Target, a tail-completion protein: MSYINALKEISEYVGANWTATPVVYVNAPQPSIPSTGQYAGCYIRIYGAPTTTEVELSESKRRLEQGLMTLDIHVPDDRAYLLADELTRLALPLFNNLAYNGVKAWATEVNNNAGYFDDGSHVTRISIDYICDYDLV

Starting antibody Fv, heavy and light variable domains: VH: QVQLQQSGAELVRPGTSVKVSCKASGYSFERYFTQWIKQRPGQGLEWIGVIFALFDALDYNANFKGKATLTADKSSSIVYMQLSSLTSDDSAVYFCARGEIEGKYAMDYWGQGTTLTVSS VL: DVVMTQTPLSLPVSLGDQASISCSSSQSLLDSDGNTYLHWYLQKPGQSPKLLIYKVSNRFSGVPDRFSGSGSGTYFTLKISRVEAEDLGVYFCSQGLELPVTFGGGTKLEIK

Predicted structure:
């Protein structure tokens, strides 16, 4: 199996399968966030930890990578306890033993007390572990 | 609760083979390394090899290639180590141990050990 | 293979003493990811080894804060601020940077 950029693959999966709100990616133009509708003012952010851990198993000629990523659910403060829990319930199934393009991922923690972002939105944080493997050349 | 339960003590004759088991419970067994370690009396710890069942990935210490064979049964969460062509030098306590990739072979939980005696 | 050297081989103490164990490696244990893969284990009499410290200074779950690890590159130290009876046994350092995993020869912490 060729080299895998696990953060890219997971982000593509989320972008293809998440329709409730906009998705904000690191290093991408900020999308328009609707001011009307069921989830007005809501969005998610998805990003990885700064480092990953890689190991090499020479006998089987495999390279294994483990990393962390985060999905933050942002809800306007005045709507937080109605919508944060609902959006969390919509997001968690994406990470129920995800297997996508050589990446295995699963949610490990939901922190609904992750505080507030600079824009005043309430943050619920989903922590996600992932593991992938690929052949040594 | 994380637990690794090893098979019981073995008394065997030289030239035979033995298969030691390590049953995992309380965690998603296939997402962790399982490593094997040898300890002879009065001697330190010697690493035998590792298996990562999720991807059927493994590696061995060169000193144990041809001596040890690691396999896993994912459905029962058991790792096996077979030792072949036994000699008295193989008499030792053998441990299995768990670890995450993130810790790079740190061994966070250990089995209770299996005593192997190869009698002449 | 990376050679791990521990000193001392035996460390007699009185309960309540401070204790210090040294470990050195034949090459740097610093990885390109910025982590140093040096670990410490305690094996009490008749038991399996147990993880104490991973990646130089991180205490494993349930390990008392009287245990601390330090060091960098090729030289590392485990310290016990006040030795208790439950701390007696053999201490091993280990490197996980390169396979095969290798261990120090052990340090027996015992009563004077």
């Amino acid at each position: 199996m060729s080299y895998i950029n696990a953060l890219k693959e997971i982000s593509e999966y989320v972008g293809a399968n998440w329709t409730a709100t906009p998705v904000v990616y690191v290093n991408a133009p900020q999308p328009s966030i609707p001011s009307t509708g069921q989830y007005a003012g809501c969005y998610i952010r998805i990003y990885g930890a700064p480092t990953t851990t890689e190991v090499e198993l020479s006998e089987s000629k495999r390279r294994l990578e483990q990393g962390l990523m985060t999905l933050d659910i942002h809800v306007p403060d005045d709507r937080a306890y109605l919508l944060a829990d609902e959006l969390t319930r919509l997001a968690l199934p994406l990470f129920n033993n995800l297997a996508y393009n050589g990446v295995k991922a699963w949610a490990t923690e939901v922190n609904n007390n992750a505080g507030y972002f600079d824009d005043g939105s309430h943050v619920t944080r989903i922590s996600i572990d992932y593991i992938c493997d690929y052949d040594l050349v | 609760q994380v637990q690794l339960q090893q098979s019981g003590a073995e008394l065997v004759r030289p030239g035979t083979s033995v298969k030691v088991s390590c049953k995992a419970s309380g965690y998603s067994f296939e997402r962790y390394f399982t490593q094997w370690i040898k300890q002879r009396p009065g001697q330190g710890l010697e690493w035998i090899g590792v298996i990562f069942a999720l991807f059927d990935a493994l590696d061995y210490n060169a000193n144990f290639k041809g001596k040890a064979t690691l396999t896993a049964d994912k459905s029962s969460s058991i790792v096996y180590m077979q030792l072949s062509s036994l000699t008295s030098d193989d008499s030792a306590v053998y441990f299995c141990a768990r670890g995450e990739i993130e810790g790079k072979y740190a061994m966070d939980y250990w089995g209770q050990g299996t005593t192997l005696t190869v009698s002449s | 293979d990376v050679v791990m050297t521990q000193t001392p081989l035996s460390l007699p103490v009185s309960l309540g003493d401070q204790a210090s164990i040294s470990c050195s490696s034949s090459q740097s244990l610093l990885d390109s990811d910025g982590n140093t893969y040096l670990h410490w284990y305690l094996q009490k009499p008749g038991q399996s080894p147990k993880l104490l410290i991973y990646k130089v200074s991180n205490r494993f779950s349930g390990v008392p804060d009287r245990f601390s690890g330090s060091g960098s590159g090729t030289y590392f130290t485990l310290k016990i601020s006040r030795v208790e009876a439950e701390d007696l046994g053999v201490y091993f350092c280990s490197q996980g940077l390169e396979l095969p995993v290798t261990f120090g020869g052990g340090t027996k912490l015992e009563i004077k």

The site lies mostly on target strands. Val55, Leu57, Leu64 and Ile131 supply a hydrophobic surface, accompanied by Arg62, Gln66, Lys104, Trp106 and Asp133, while loops contribute Ser58 to Ser60 and Asn97. The heavy chain makes nearly all the contacts, chiefly through its three CDR loops. Binder residues are marked heavy or light and numbered sequentially along each chain, not by an antibody scheme. All structures and binding changes described here are computed, and none is measured. Each variant is built on, and compared with, the best design so far, called the incumbent.

Heavy F52I and L54P, made together in CDR-H2, are predicted to diminish binding sharply. In the starting design, heavy Phe52 rests against target Leu64 and Ile131, and heavy Leu54 against target Lys104. The variant has no reliable placement on the target. Proline may distort the loop, but the effects of the two substitutions cannot be separated.

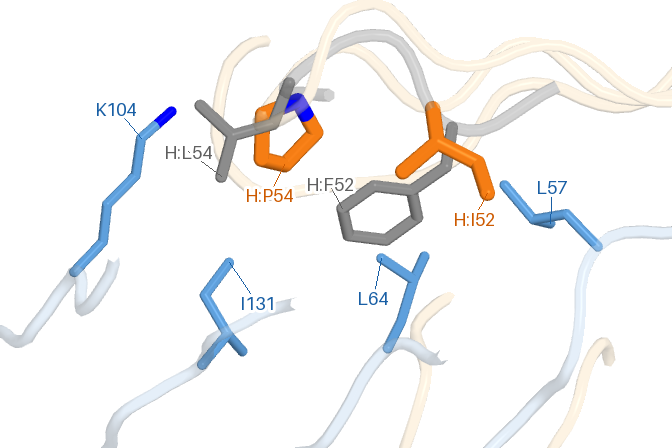
Heavy F52I and L54P, with old side chains in gray, new ones in orange, and target Leu57, Leu64, Lys104 and Ile131 in blue. Each close-up shows one of several predicted models, with close polar atoms joined by dashes; the discussion ignores those that don't recur across predictions.

In CDR-H3, heavy K104Q is predicted to diminish binding greatly. The lysine lies along target Thr53 and Val55 and hydrogen-bonds to the backbone of Glu54. With glutamine, the complex becomes uncertain, perhaps because a shorter, neutral side chain cannot both cover that surface and reach the backbone.

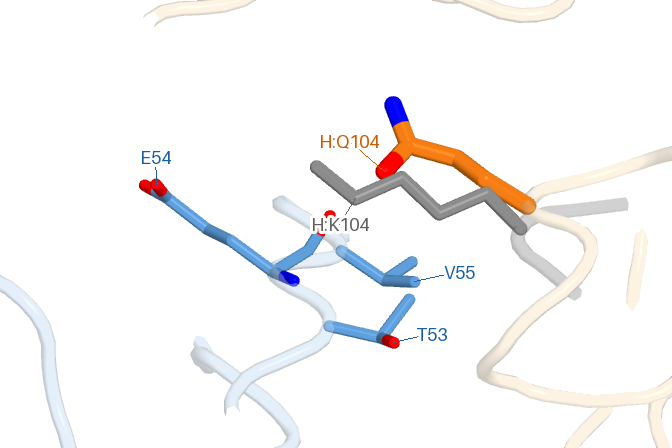
Heavy K104Q beside target Thr53, Glu54 and Val55.

Pairing heavy A57D with heavy E102H is predicted to boost binding. In CDR-H2, the alanine touches only target Arg62, whereas aspartate forms a salt bridge with it and also reaches Leu64 and the like-charged Asp133. In CDR-H3, histidine keeps the backbone hydrogen bond to target Gln66 and adds a hydrogen bond to Thr53. These polar gains may outweigh the packing lost between heavy Ile101 and target Val55, and between heavy Tyr105 and target Leu57. Both substitutions enter the incumbent, though this variant does not show their separate contributions.

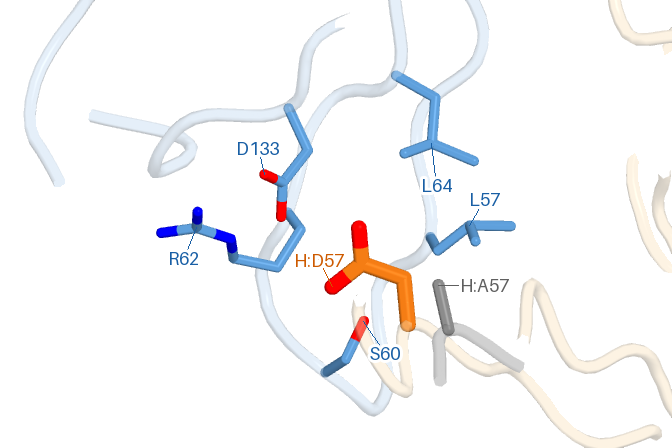
Heavy A57D among target Leu57, Ser60, Arg62, Leu64 and Asp133.

Heavy I101H is predicted to diminish binding severely. This CDR-H3 isoleucine fits against target Thr53, Leu64, Gln66 and Ile131. Histidine keeps Gln66 and makes a backbone hydrogen bond to Thr53, but gives up Leu64 and Ile131. Nearby contacts also shift, and heavy His102 loses its bond to target Gln66. A polar ring seems a poor match for this largely hydrophobic spot.

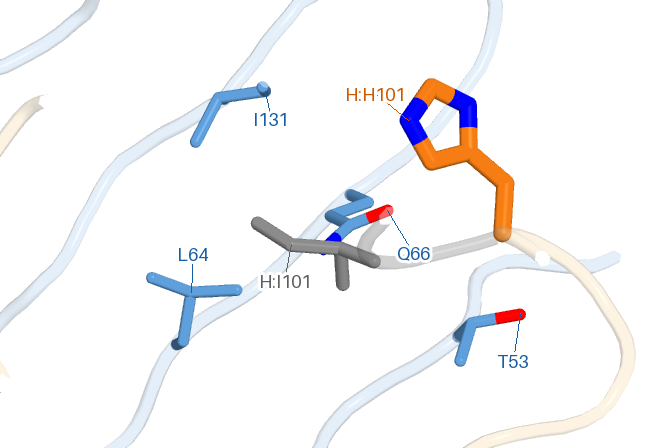
Heavy I101H with target Thr53, Leu64, Gln66 and Ile131.

The CDR-H2 substitution heavy L58P is predicted to diminish binding by a wide margin. Heavy Leu58 touches target Glu59, and its backbone hydrogen-bonds with target Ser60. No dependable complex emerges for the variant. Proline lacks an amide hydrogen and restricts the main chain, either of which could disrupt the pairing with the target loop.

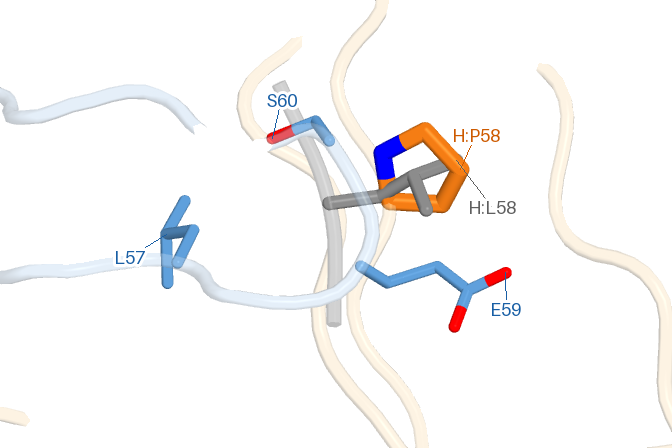
Heavy L58P, superimposed on the earlier design's pose, near target Leu57, Glu59 and Ser60.

A variant carrying heavy K104G and light L99M is predicted to diminish binding steeply. Glycine removes the side chain that spans target Thr53 to Val55, while light Leu99, in CDR-L3, only grazes target Glu56 and Leu57. The new contacts cannot be assigned with confidence. Given the glutamine result, loss of the lysine is the likelier cause, although the methionine is not tested alone.

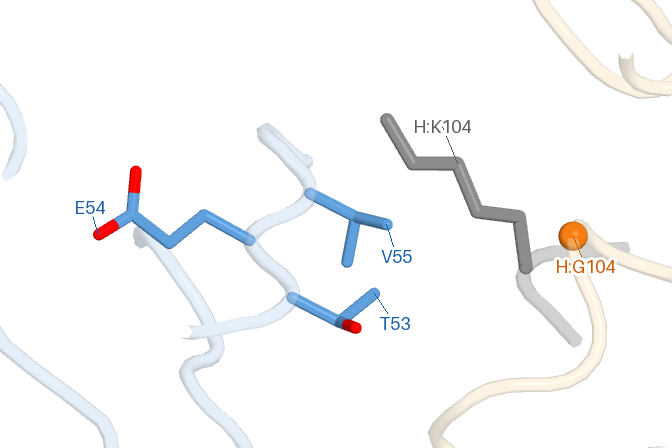
Heavy K104G, overlaid on the earlier design's pose, with target Thr53, Glu54 and Val55.

Heavy F52L is predicted to boost binding, and it is carried forward. Phenylalanine touches target Leu64 and Ile131, whereas leucine keeps only Leu64, and heavy Ile101 also loses its contact with target Leu64. These losses do not explain the gain. A smaller, more flexible hydrophobic side chain may simply sit more easily among its neighbours.

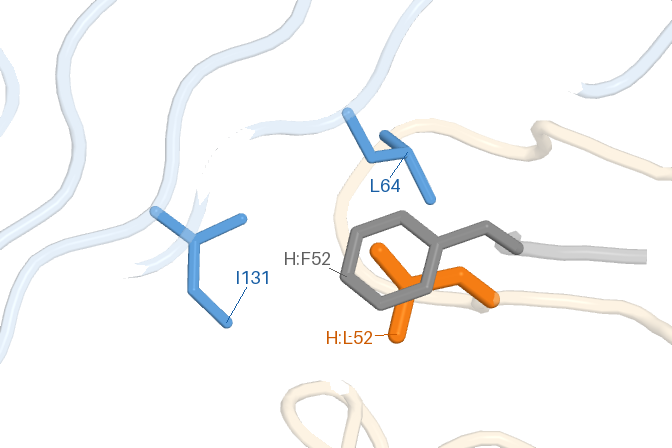
Heavy F52L next to target Leu64 and Ile131.

Adding a hydroxyl through heavy F55Y is predicted to diminish binding drastically. The CDR-H2 phenylalanine nestles among target Leu64, Lys104, Ile131, Cys132 and Asp133, and the tyrosine variant finds no convincing position. The space probably offers the hydroxyl too little room or no suitable partner.

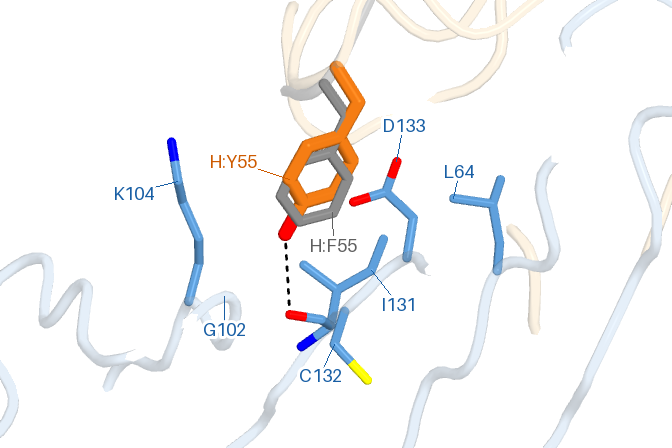
Heavy F55Y amid target Leu64, Gly102, Lys104, Ile131, Cys132 and Asp133.

Together, heavy R31I and L58V are predicted to diminish binding greatly. Heavy Arg31, in CDR-H1, hydrogen-bonds to target Asn97 and lies against Trp106, while heavy Leu58 pairs with the target loop at Ser60. How the variant sits is unresolved. Isoleucine cannot make the arginine's hydrogen bond, and branched valine might disturb the loop pairing, so either could be responsible.

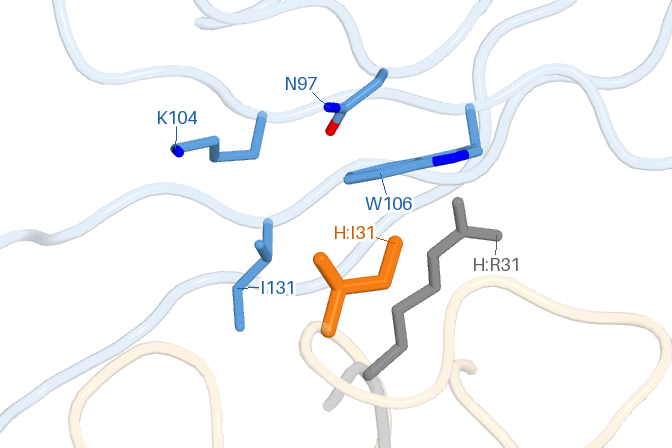
Heavy R31I near target Asn97, Lys104, Trp106 and Ile131.

Heavy D57A, which restores the starting residue, is predicted to diminish binding. In the incumbent, the aspartate touches target Arg62 and Leu64, though the earlier salt bridge is no longer evident. Alanine keeps only Arg62, and new contacts from heavy Leu54, Phe55 and Ile101 apparently do not compensate. This isolates a benefit of aspartate, plausibly from its greater reach and its negative charge near the arginine.

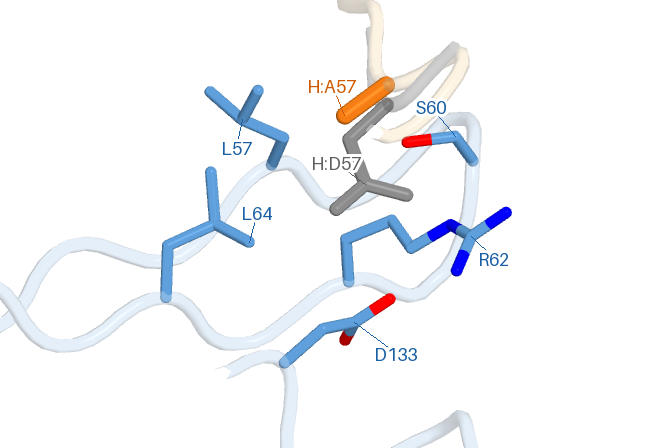
Heavy D57A with target Leu57, Ser60, Arg62, Leu64 and Asp133.

On its own, heavy R31Y is predicted to diminish binding sharply. The arginine's contacts with target Asn97 and Trp106 give way to an ill-defined interface. Tyrosine can in principle both stack and hydrogen-bond, so the result suggests that arginine's flexibility, or its positive charge beside the tryptophan ring, matters here.

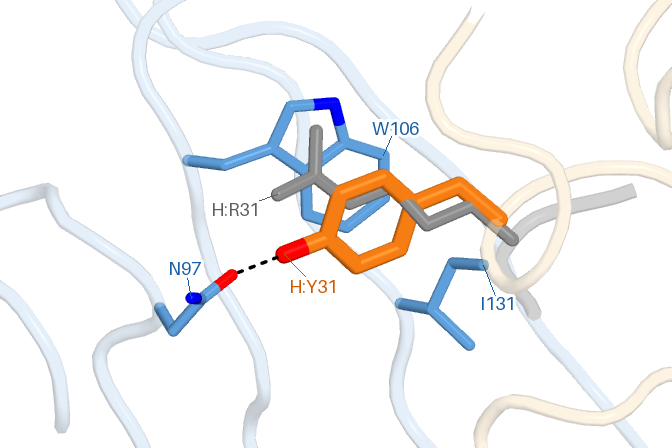
Heavy R31Y beside target Asn97, Trp106 and Ile131.

Also in CDR-H1, heavy F33D is predicted to diminish binding severely. The phenylalanine leans on target Leu64, and no trustworthy arrangement is found with aspartate. Replacing a ring with a charge against a hydrophobic surface probably costs both packing and hydration.

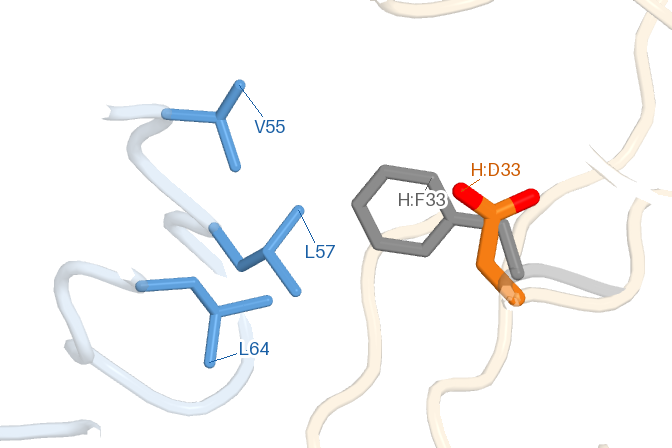
Heavy F33D, placed on the earlier design's pose, by target Val55, Leu57 and Leu64.

Heavy G103N is predicted to boost binding and joins the incumbent. Neither glycine nor asparagine at this CDR-H3 position touches the target consistently, so contacts offer no explanation. One possibility is that replacing glycine steadies the loop between heavy His102 and heavy Lys104.

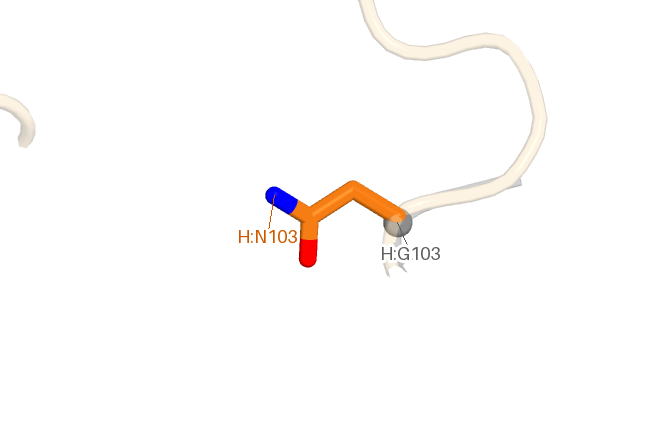
Heavy G103N, with no target residue near enough to draw.

Introducing a charge with heavy L54R is predicted to diminish binding strongly. The leucine now contacts both Lys104 and Ile131 of the target, and the arginine variant cannot be placed reliably. A longer, positive side chain may be repelled by the lysine and fit poorly against the isoleucine.

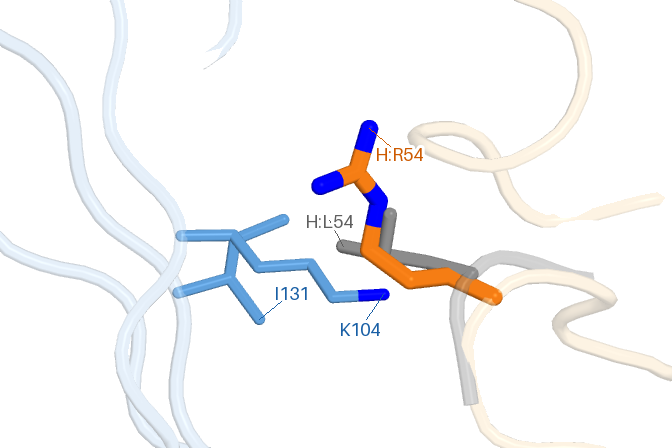
Heavy L54R alongside target Lys104 and Ile131.

Heavy L58Y is predicted to leave binding about unchanged, so the incumbent keeps leucine. Tyrosine preserves the contact with target Glu59 and the backbone hydrogen bonds to Ser60, and adds packing against Ser60. Elsewhere, heavy Lys65 and His102 gain contacts with target Glu59 and Thr53 respectively, while heavy Phe55 loses target Leu64. Read alongside the proline variant, this suggests that the backbone matters more here than side-chain size.

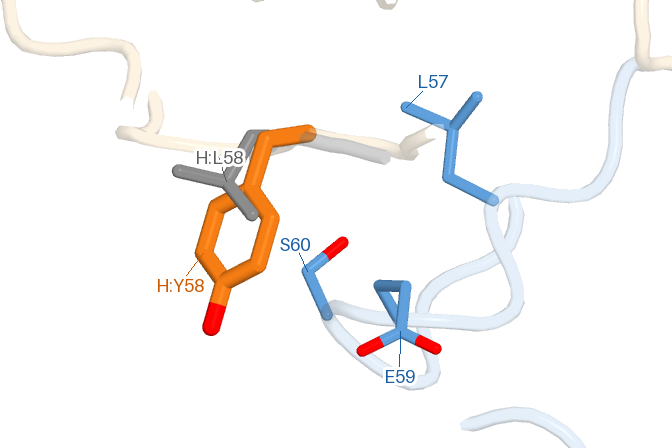
Heavy L58Y by target Leu57, Glu59 and Ser60.

Combining heavy L52G and D59M is predicted to diminish binding drastically. Glycine removes the side chain that meets target Leu64. Heavy Asp59, also in CDR-H2, lies along target Leu57 to Glu59 and, despite the glutamate's like charge, hydrogen-bonds to the backbone of Ser58 and Glu59, a role that suits methionine poorly. The variant yields no credible complex, and either loss could account for that.

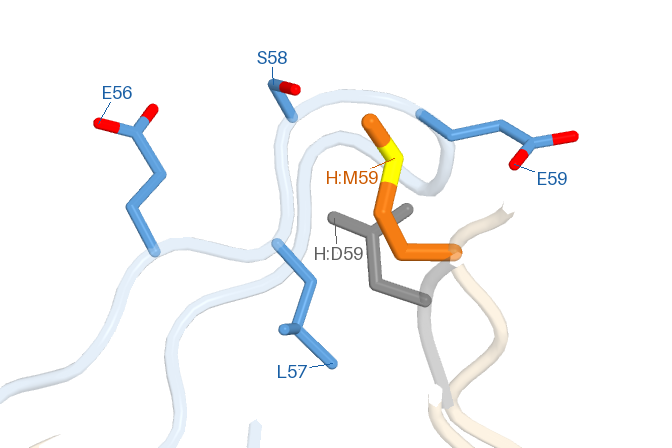
Heavy D59M with target Glu56, Leu57, Ser58 and Glu59.

The best design overall carries heavy F52L, A57D, E102H and G103N. Together these are predicted to boost binding greatly over the start, and the interface is modelled with confidence.

Final design: VH: QVQLQQSGAELVRPGTSVKVSCKASGYSFERYFTQWIKQRPGQGLEWIGVILALFDDLDYNANFKGKATLTADKSSSIVYMQLSSLTSDDSAVYFCARGEIHNKYAMDYWGQGTTLTVSS VL: DVVMTQTPLSLPVSLGDQASISCSSSQSLLDSDGNTYLHWYLQKPGQSPKLLIYKVSNRFSGVPDRFSGSGSGTYFTLKISRVEAEDLGVYFCSQGLELPVTFGGGTKLEIK

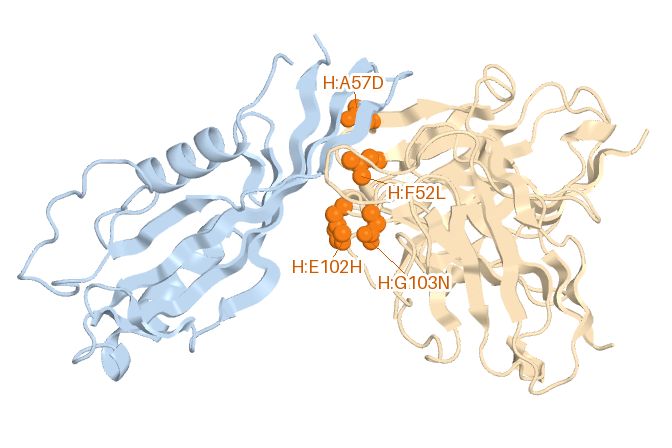
The whole final complex, with the target in pale blue, the binder in pale orange, and side chains that differ from the start as orange spheres.

Against this target, the predictions favor nonpolar side chains over the surface formed by Val55, Leu64 and Ile131: phenylalanine at heavy 33 and 55, leucine at heavy 52 and 54, and isoleucine at heavy 101. Around them, they favor long, positive side chains, with heavy Arg31 at target Asn97 and Trp106 and heavy Lys104 along target Thr53 to Val55, and an aspartate at heavy 57 beside target Arg62. The target's Ser58 to Ser60 loop is held by the backbone of heavy 58, where leucine and tyrosine serve about equally, and by heavy Asp59. Neither heavy Asp59 nor heavy His102, which bonds to target Gln66, is tested in isolation. Asparagine is preferred to glycine at heavy 103 despite having no steady contact.

The predictions argue against putting charge or polarity into the hydrophobic contacts, even a single hydroxyl at heavy 55. They also disfavor proline at heavy 58, shortening heavy Lys104, and giving up heavy Arg31.